# Designing a minibinder around a target lysine

A lysine stood out on the target surface, a positive charge on a helix among leucine, isoleucine and aromatic side chains. It belonged to a PTS EIIA type-4 domain-containing protein from a Deltaproteobacteria bacterium.

Target sequence: MIGIVLVGHGSLAPAVLRSIEGVLGHSVPGMLAVGAAADDTLESLKERIGAAAASVDEGQGTIILTDMFGDSATNVSIALAREADIQVVTGVNLPILLKVISARHAMDLEALAAFVVAYGRDHIVRAGPGVPIAPGRASKRDA

Starting minibinder, 94 residues: NERLEVIKQLSKEDAKDLLKISVKHGGFGPAKASEESVKDLSEFLKERFSPERVEKIYRSAVPDYDPDDPQSRAYVLWFFEILILPDIFEFKNQ

Structure prediction before any mutation:
Amino acid sequence: MIGIVLVGHGSLAPAVLRSIEGVLGHSVPGMLAVGAAADDTLESLKERIGAAAASVDEGQGTIILTDMFGDSATNVSIALAREADIQVVTGVNLPILLKVISARHAMDLEALAAFVVAYGRDHIVRAGPGVPIAPGRASKRDA
Amino acid sequence: NERLEVIKQLSKEDAKDLLKISVKHGGFGPAKASEESVKDLSEFLKERFSPERVEKIYRSAVPDYDPDDPQSRAYVLWFFEILILPDIFEFKNQ
Repeated sequence: MIGIVLVGHGSLAPAVLRSIEGVLGHSVPGMLAVGAAADDTLESLKERIGAAAASVDEGQGTIILTDMFGDSATNVSIALAREADIQVVTGVNLPILLKVISARHAMDLEALAAFVVAYGRDHIVRAGPGVPIAPGRASKRDA
Repeated sequence: NERLEVIKQLSKEDAKDLLKISVKHGGFGPAKASEESVKDLSEFLKERFSPERVEKIYRSAVPDYDPDDPQSRAYVLWFFEILILPDIFEFKNQ
């Protein structure tokens, strides 16, 4: 199983993971969250992200999901990918997080990273008239 | 709970097949709610469940389900994407 590490600023990543587990009704095996703390050095952050990535890797590598390209967490994660079987995807959103939990069972690590990049872009939509949404809440049929 | 009943009634091989259908279409999300994705999900369910059971599943996802309403069809796809696939595959993997 491909491991998953979510990295975000402060408590955001742990809170998002907890919310996903609340929706599912159980913990997600092989998934951890790392919050970048204000007192992290680049080295301490690399150690914490690296330890999380290793702990979830069950022999098929780890996907690291980060907030945005160019921040310290992403740069550290890219450095870790030189040393281990790691793929890094930036610009994480809730659709990516929900999909990676299932899609990791259908493909290898490199394919998974490419798939969820496309998936994340495809599932950011402008919502409004004529956009498919949950019909039971917003667009019930009026007879 | 119809969600949990669907999860229990699908085998490990069924979960893998459902995931492959979703991946084939780039996901079941709102941007991917095409006629082909609706057809593939419908065929998957009809191969495994009676017509009466399929109708019950659809109406549990969309209480006022209308097969002619694109939003009803999109919501059924999304139900499988976010409520079945994450849970069933993790549940079926030991």

Nothing here was measured; all structures and binding effects were predicted by computation.

The starting binder met that lysine, Lys99, with Ser22 from helix 2 and Glu81 from helix 5, while the loop after helix 2 lay against target Asp122 and His123. Every mutation was made in the binder, always on the running best, which at first was the starting design.

## Tyrosine in place of Leu19, asparagine in place of Phe89, histidine in place of Glu90

Leu19, in helix 2, rested on target Ser102, His105 and Ala106. In helix 5, Phe89 and Glu90 both engaged target His105, and Glu90 also touched Pro29 and formed a salt bridge with Arg104. Once these mutations were made, the predicted interaction was severely undermined. No reliable bound arrangement emerged, and the damage could not be assigned to any one change.

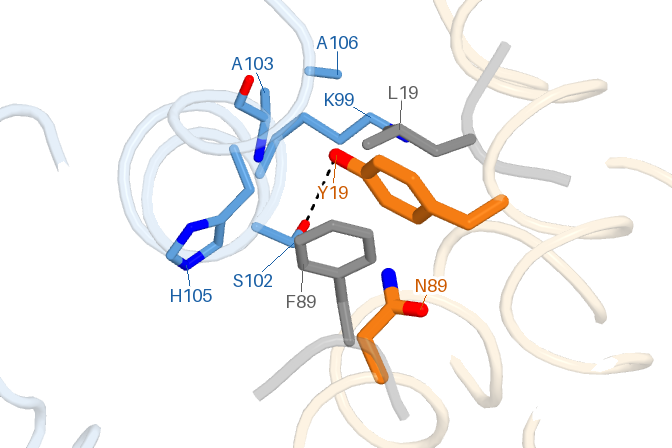
Tyrosine at 19 and asparagine at 89 near target Ser102 and His105, with old side chains gray, new ones orange and target residues blue. In every panel, a dashed line is a polar contact in that particular model; the text follows the consensus of the predictions, so the two can differ.

## Valine in place of Lys32

Lys32, in the loop, formed a salt bridge with target Asp122. The bottom line on valine was essentially unaffected predicted binding, and lysine stayed. Valine still leaned on the aspartate, which suggested that the charge pair added little, as is common where water competes for both partners.

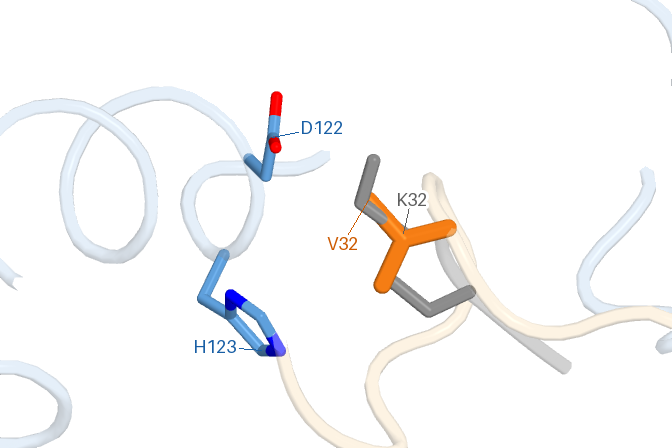
Valine at 32 with target Asp122 and His123.

## Isoleucine in place of Leu19, alanine in place of Glu81, isoleucine in place of Leu85

Leu19 covered the patch around target Ser102, which Leu85 grazed from helix 5. Glu81 made a salt bridge to target Lys99 and a hydrogen bond to Tyr119. Relative to the running best, this mutant was predicted to bind far worse, and it was dropped. It could not be placed with confidence. Alanine could supply neither of the glutamate's polar contacts, a plausible cause, though either isoleucine might have contributed.

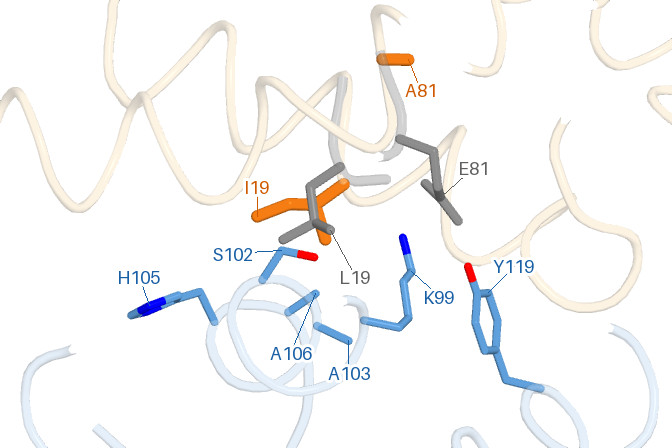
Isoleucine at 19 and alanine at 81 with target Lys99, Ser102 and Tyr119.

## Asparagine in place of Leu19

Leu19 offered only a nonpolar side chain to target Ser102, His105 and Ala106. Asparagine was expected to strengthen the complex, and this mutant became the running best. The binder shifted, and Asn19 lay against Ser102 and hydrogen-bonded to its backbone. A compact amide probably suited this spot because it could satisfy a backbone group that leucine could only cover.

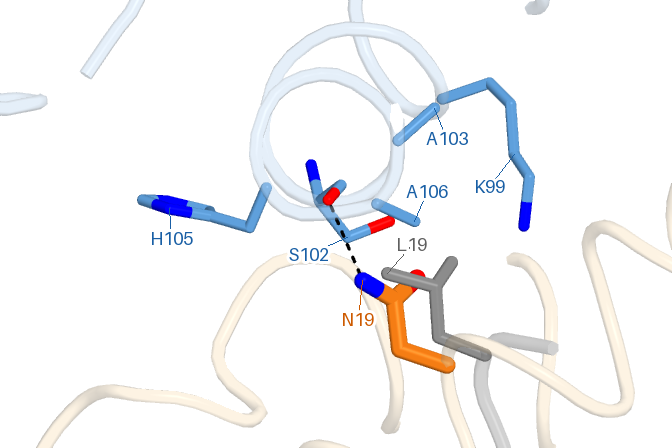
Asparagine at 19 with target Ser102, His105 and Ala106.

## Arginine in place of Val23, alanine in place of Gly27, glutamate in place of Pro86

Binder Val23, in helix 2, nestled against target Ala103, Met107 and Phe115. Gly27 in the loop skimmed target Lys99, Phe115 and Tyr119, and Pro86 in helix 5 sat on target Leu98. If tested, this mutant was expected to come out far behind the running best, so it was discarded. Its placement was uncertain. Putting charges at two hydrophobic contacts was a likely cost, although neither was tried alone.

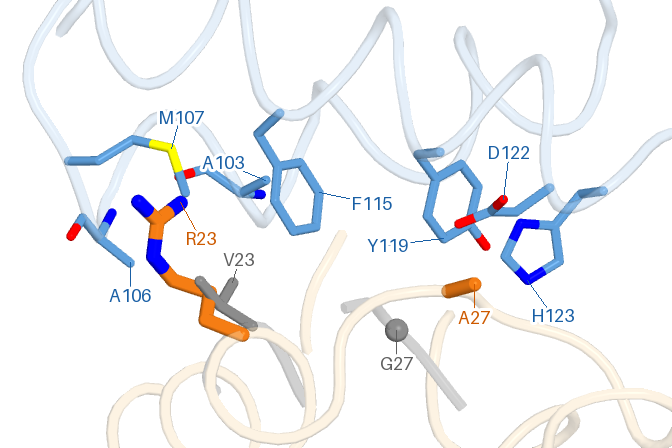
Arginine at 23 and alanine at 27 with target Met107, Phe115 and Tyr119.

## Aspartate in place of Ser22

Ser22 was hydrogen-bonded to target Lys99. The predicted effect of aspartate was unfavorable for binding, and serine stayed. Asp22 formed a salt bridge with the lysine, but binder Trp78 lost its contact with target His123. In this setting the new charge pair perhaps failed to repay that loss or the cost of stripping water from a carboxylate.

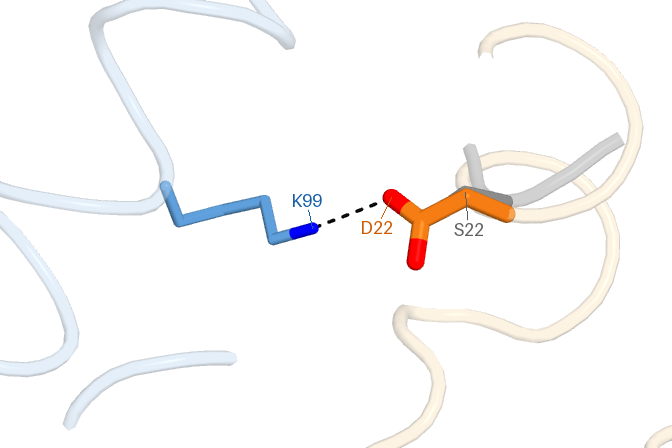
Aspartate at 22 with target Lys99.

## Threonine in place of Asn19, tryptophan in place of Glu81, methionine in place of Asp87

Asn19 bonded to the backbone of target Ser102, and Glu81 to target Lys99 and Tyr119. Asp87, in helix 5, touched target Leu24 and hydrogen-bonded to His26. Once all three were replaced, the modelled interaction was greatly weakened, and none of the changes was kept. No convincing complex formed, possibly because polar partners had been disturbed across the site.

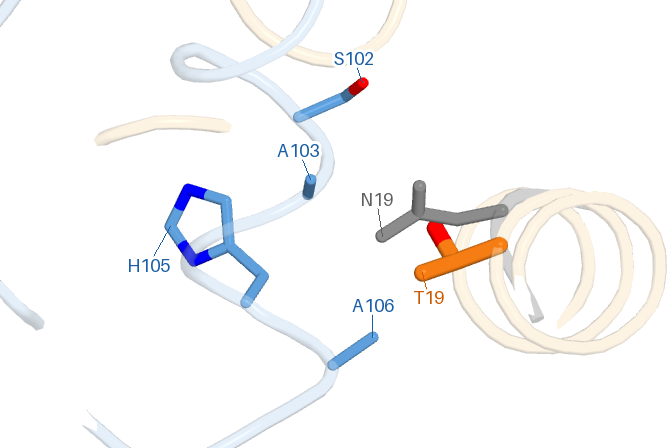
Threonine at 19 with target Ser102 and His105.

## Leucine in place of Gly29, methionine in place of Glu35, alanine in place of Glu90

The loop backbone at Gly29 hydrogen-bonded to target His123. Glu35, in helix 3, brushed target Pro135 and Gly136, and Glu90 lay on target His26. On balance, predicted binding was unaffected, and the running best stood. The binder moved: Leu29 met target Tyr119 and Asp122, Met35 found no stable partner, and Ala90 made only glancing contacts. Binder Phe89 and Phe91 gained packing while Trp78 lost it, so gains and losses may have cancelled.

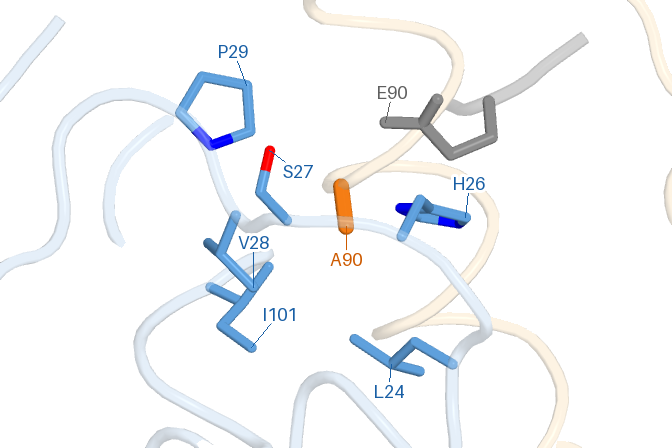
Alanine at 90 with target His26, Pro29 and Ile101.

## Isoleucine in place of Glu90

Glu90 rested on target His26, without its original salt bridge. Relative to the running best, the isoleucine mutant was predicted to bind about the same, and it was not adopted. Ile90 touched target His26 and Pro29, suggesting that a charge was dispensable here.

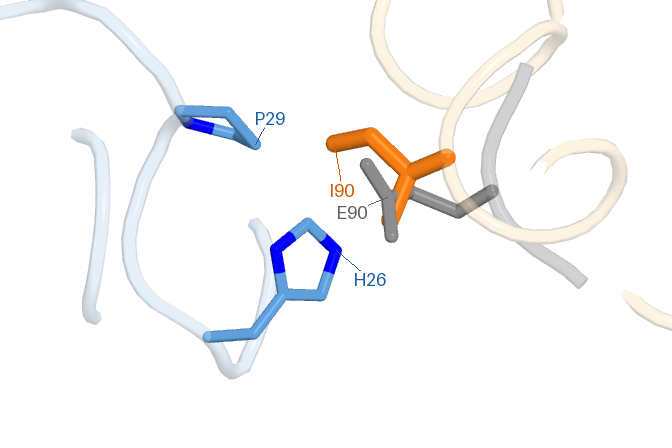
Isoleucine at 90 with target His26 and Pro29.

## Histidine in place of Asn19

Asn19 held the backbone of target Ser102 through a hydrogen bond. Histidine was expected to weaken the complex drastically, and asparagine remained. No dependable binding geometry was found. Histidine can also form hydrogen bonds, so polarity alone seemed insufficient; its ring probably had an unsuitable size or reach.

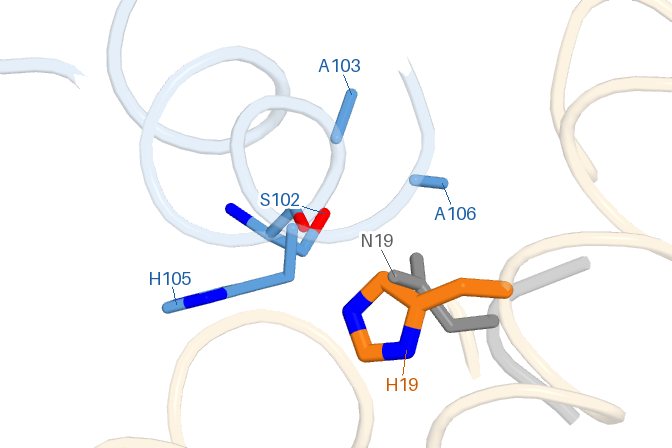
Histidine at 19 with target Ser102, His105 and Ala106.

## Histidine in place of Gln71, alanine in place of Glu81, glutamate in place of Asp87

Along helix 5, Gln71 touched target Ile133, Glu81 linked target Lys99 and Tyr119, and Asp87 met target Leu24 and His26. If tested, this mutant was expected to fall far behind the running best, and it was set aside. It had no well-defined position on the target. Suspicion again fell on the loss of Glu81, without proof.

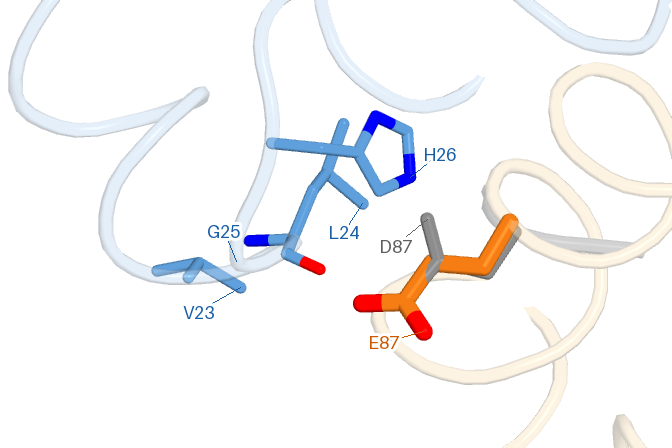
Glutamate at 87 with target Leu24 and His26.

## Isoleucine in place of Ala33, lysine in place of Glu35, phenylalanine in place of Leu85

Loop residue Ala33 and nearby Glu35 lightly touched the target around Pro135, while Leu85 grazed target Lys99 and Ser102. The computed effect was strongly unfavorable for binding, and nothing was carried forward. The complex could not be modelled confidently. Such faint original contacts did not explain the result, though added bulk may have caused crowding.

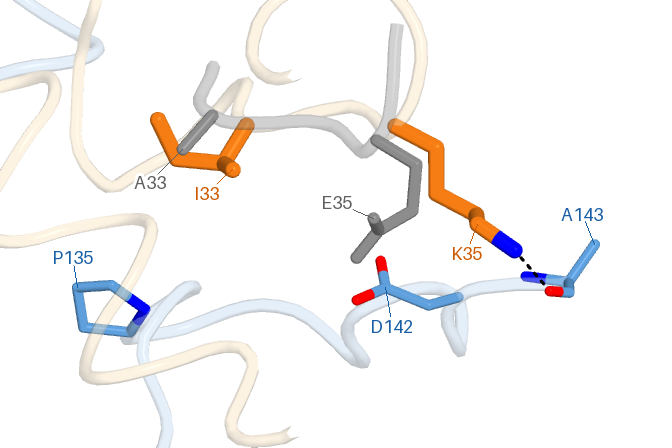
Isoleucine at 33 and lysine at 35 with target Pro135, Asp142 and Ala143.

## Glutamate in place of Asn19, glutamate in place of Ala33, lysine in place of Glu81

Asn19 bonded to target Ser102, Ala33 skirted target Pro135, and Glu81 paired with target Lys99. Once these mutations were made, the predicted interaction was badly undermined, and the mutant was rejected. No trustworthy structure resulted. Lys81 would probably have repelled the target lysine, but losing Asn19 could also have mattered.

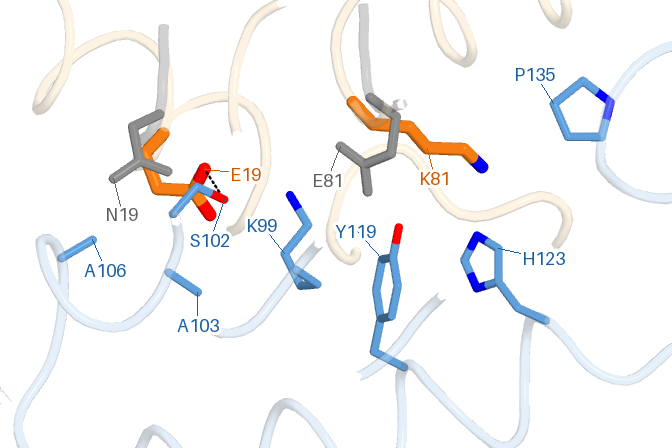
Glutamate at 19 and lysine at 81 with target Lys99, Ser102 and Tyr119.

## Proline in place of Ala31

Ala31, in the loop, lay against target Asp122. The bottom line on proline was little change in predicted binding, so alanine stayed. Pro31 reached target His123 and Val125 as well, but the broader contact brought no evident advantage.

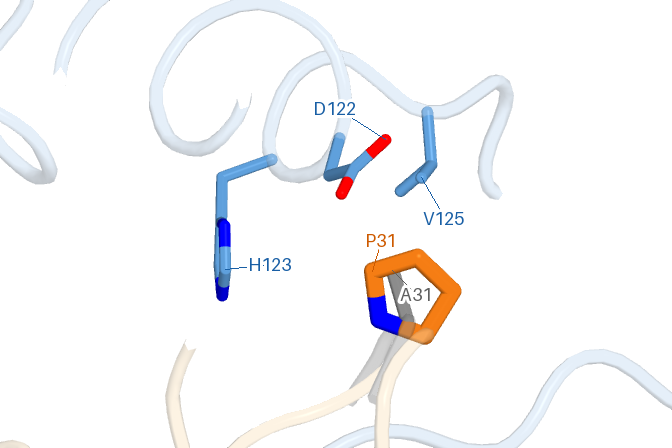
Proline at 31 with target Asp122, His123 and Val125.

## Isoleucine in place of Leu85

Leu85 made only light contact with target Lys99 and Ser102. Relative to the running best, this mutant was predicted to bind worse, and leucine was retained. Ile85 grazed only Ser102, while binder Glu90 gained contact with target Ile101. These small changes explained little; branching close to the backbone may have fitted helix 5 less well.

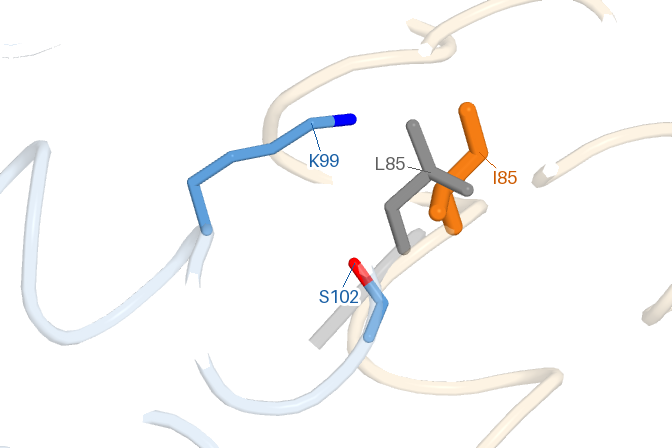
Isoleucine at 85 with target Lys99 and Ser102.

## Aspartate in place of Ser22, proline in place of Ala31, threonine in place of Ser34

Ser22 hydrogen-bonded to target Lys99, Ala31 touched target Asp122, and loop residue Ser34 brushed target Pro135 and Gly136. Together the mutations were expected to strengthen the complex, and all three entered the running best. Asp22 formed a salt bridge with Lys99, Pro31 lay on target His123 and Val125, and Thr34 just reached Pro135. Binder Trp78 and Ile82 lost their packing on target His123 and Leu98, respectively.

Alone, the aspartate had been unfavorable and the proline neutral, and threonine was never isolated. The gain might have come from threonine or from the combination, perhaps through a stiffer loop.

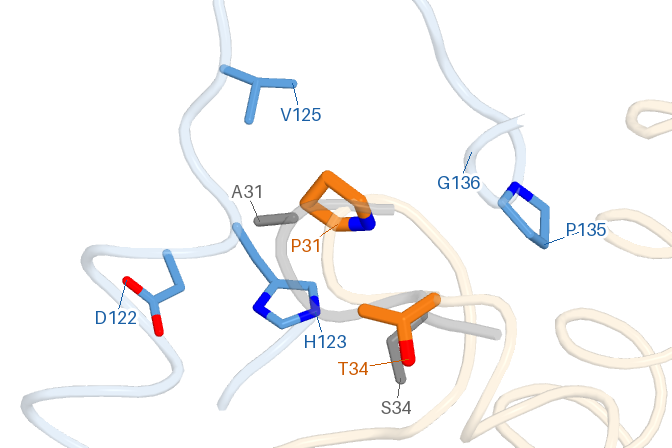
Proline at 31 and threonine at 34 with target His123, Val125 and Pro135.

## Isoleucine in place of Glu90, revisited

Glu90 now touched both target His26 and Pro29. If tested, the isoleucine mutant was expected to come out level with the running best, and it was not kept. Ile90 preserved both contacts, and binder Phe89 gained one with target Ser102. Either side chain apparently supplied adequate packing.

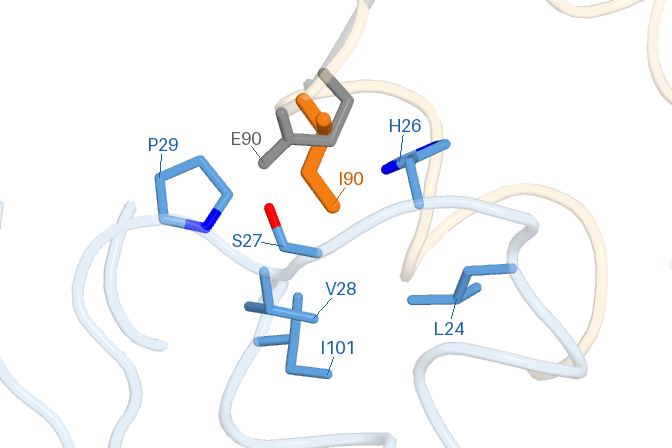
Isoleucine at 90 with target His26, Pro29 and Ile101.

## Asparagine in place of Ile82, isoleucine in place of Glu90, valine in place of Phe91

In helix 5, Ile82 skimmed target Leu98 and Tyr119, Glu90 lay on target His26 and Pro29, and Phe91 had no lasting target contact. The predicted effect was favorable for binding, and this mutant became the running best. Ile90 covered target His26, Val28 and Pro29, while Asn82 and Val91 made marginal contacts. Binder Leu85 and Phe89 settled onto target Ser102. Since isoleucine alone had been neutral, one or both companions probably contributed, perhaps by letting the helix sit closer.

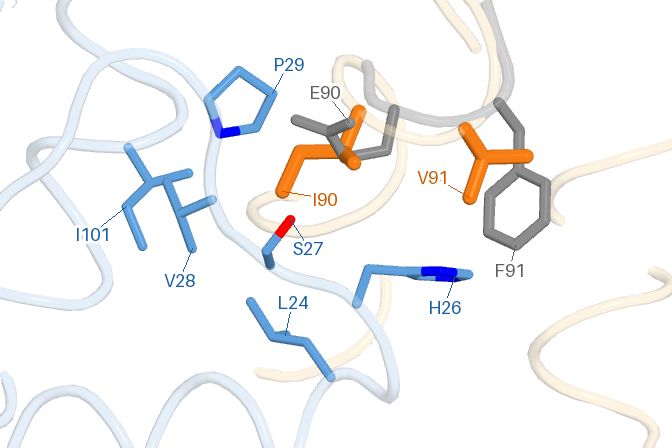
Isoleucine at 90 and valine at 91 with target His26, Val28 and Pro29.

## Glutamate in place of Asp87

By this stage Asp87 scarcely reached target Leu24 and His26. Once glutamate was introduced, the predicted interaction was strengthened, and the mutation was kept. Glu87 lay against His26 and hydrogen-bonded to it. Binder Pro86 gained contact with target Leu24, although binder Arg73 lost a hydrogen bond to the backbone of target Pro135. The extra methylene probably gave the carboxylate the reach it needed. The same mutation had earlier appeared in a much poorer mutant, with different companions and on a different background.

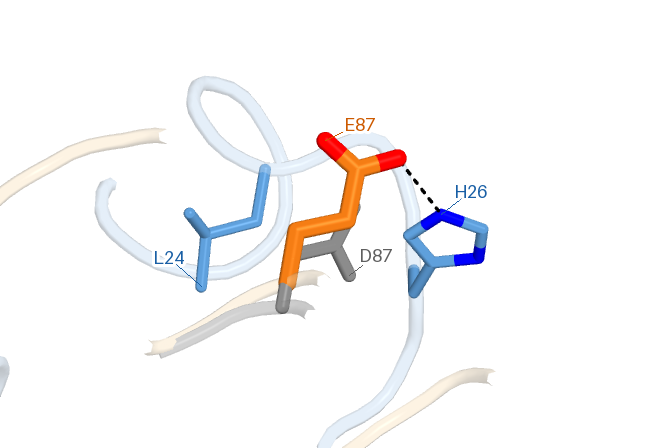
Glutamate at 87 with target Leu24 and His26.

## The overall best design

The Glu87 mutant was the overall best, with a confidently modelled interface and far better predicted binding than the start. It carried the new residues Asn19, Asp22, Pro31, Thr34, Asn82, Glu87, Ile90 and Val91.

Final sequence: NERLEVIKQLSKEDAKDLNKIDVKHGGFGPPKATEESVKDLSEFLKERFSPERVEKIYRSAVPDYDPDDPQSRAYVLWFFENLILPEIFIVKNQ

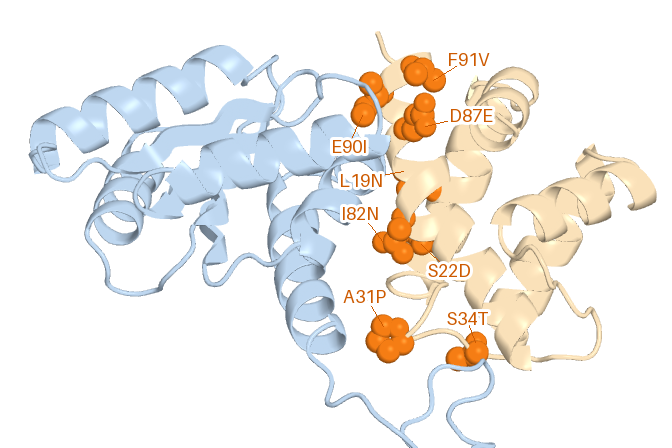
The whole final complex, with the target pale blue, the binder pale orange and side chains that differ from the start as orange spheres.

## What the predictions favored

The clearest preferences were for polar side chains of suitable length: asparagine at binder position 19 for the backbone of target Ser102, and glutamate at 87 for target His26. Target Lys99 was held by Glu81, which also bonded to target Tyr119, and by Asp22, which was favored only alongside Pro31 and Thr34.

Nonpolar side chains surrounded these bonds in the favored design. Binder Val23 sat on target Met107 and Phe115, and Pro31 on target His123 and Val125. Leu85, Pro86 and Phe89 covered target Leu24, Ile101, Ser102 and His105. Binder positions 32 and 90 accepted either the original charged residue or a branched hydrophobic one.

The predictions argued against histidine at 19, isoleucine at 85 and aspartate at 22 on its own. Replacing Glu81, putting charges at 23 and 86, or adding bulk at 33 and 85 also looked best avoided, although those changes were seen only in combination with others.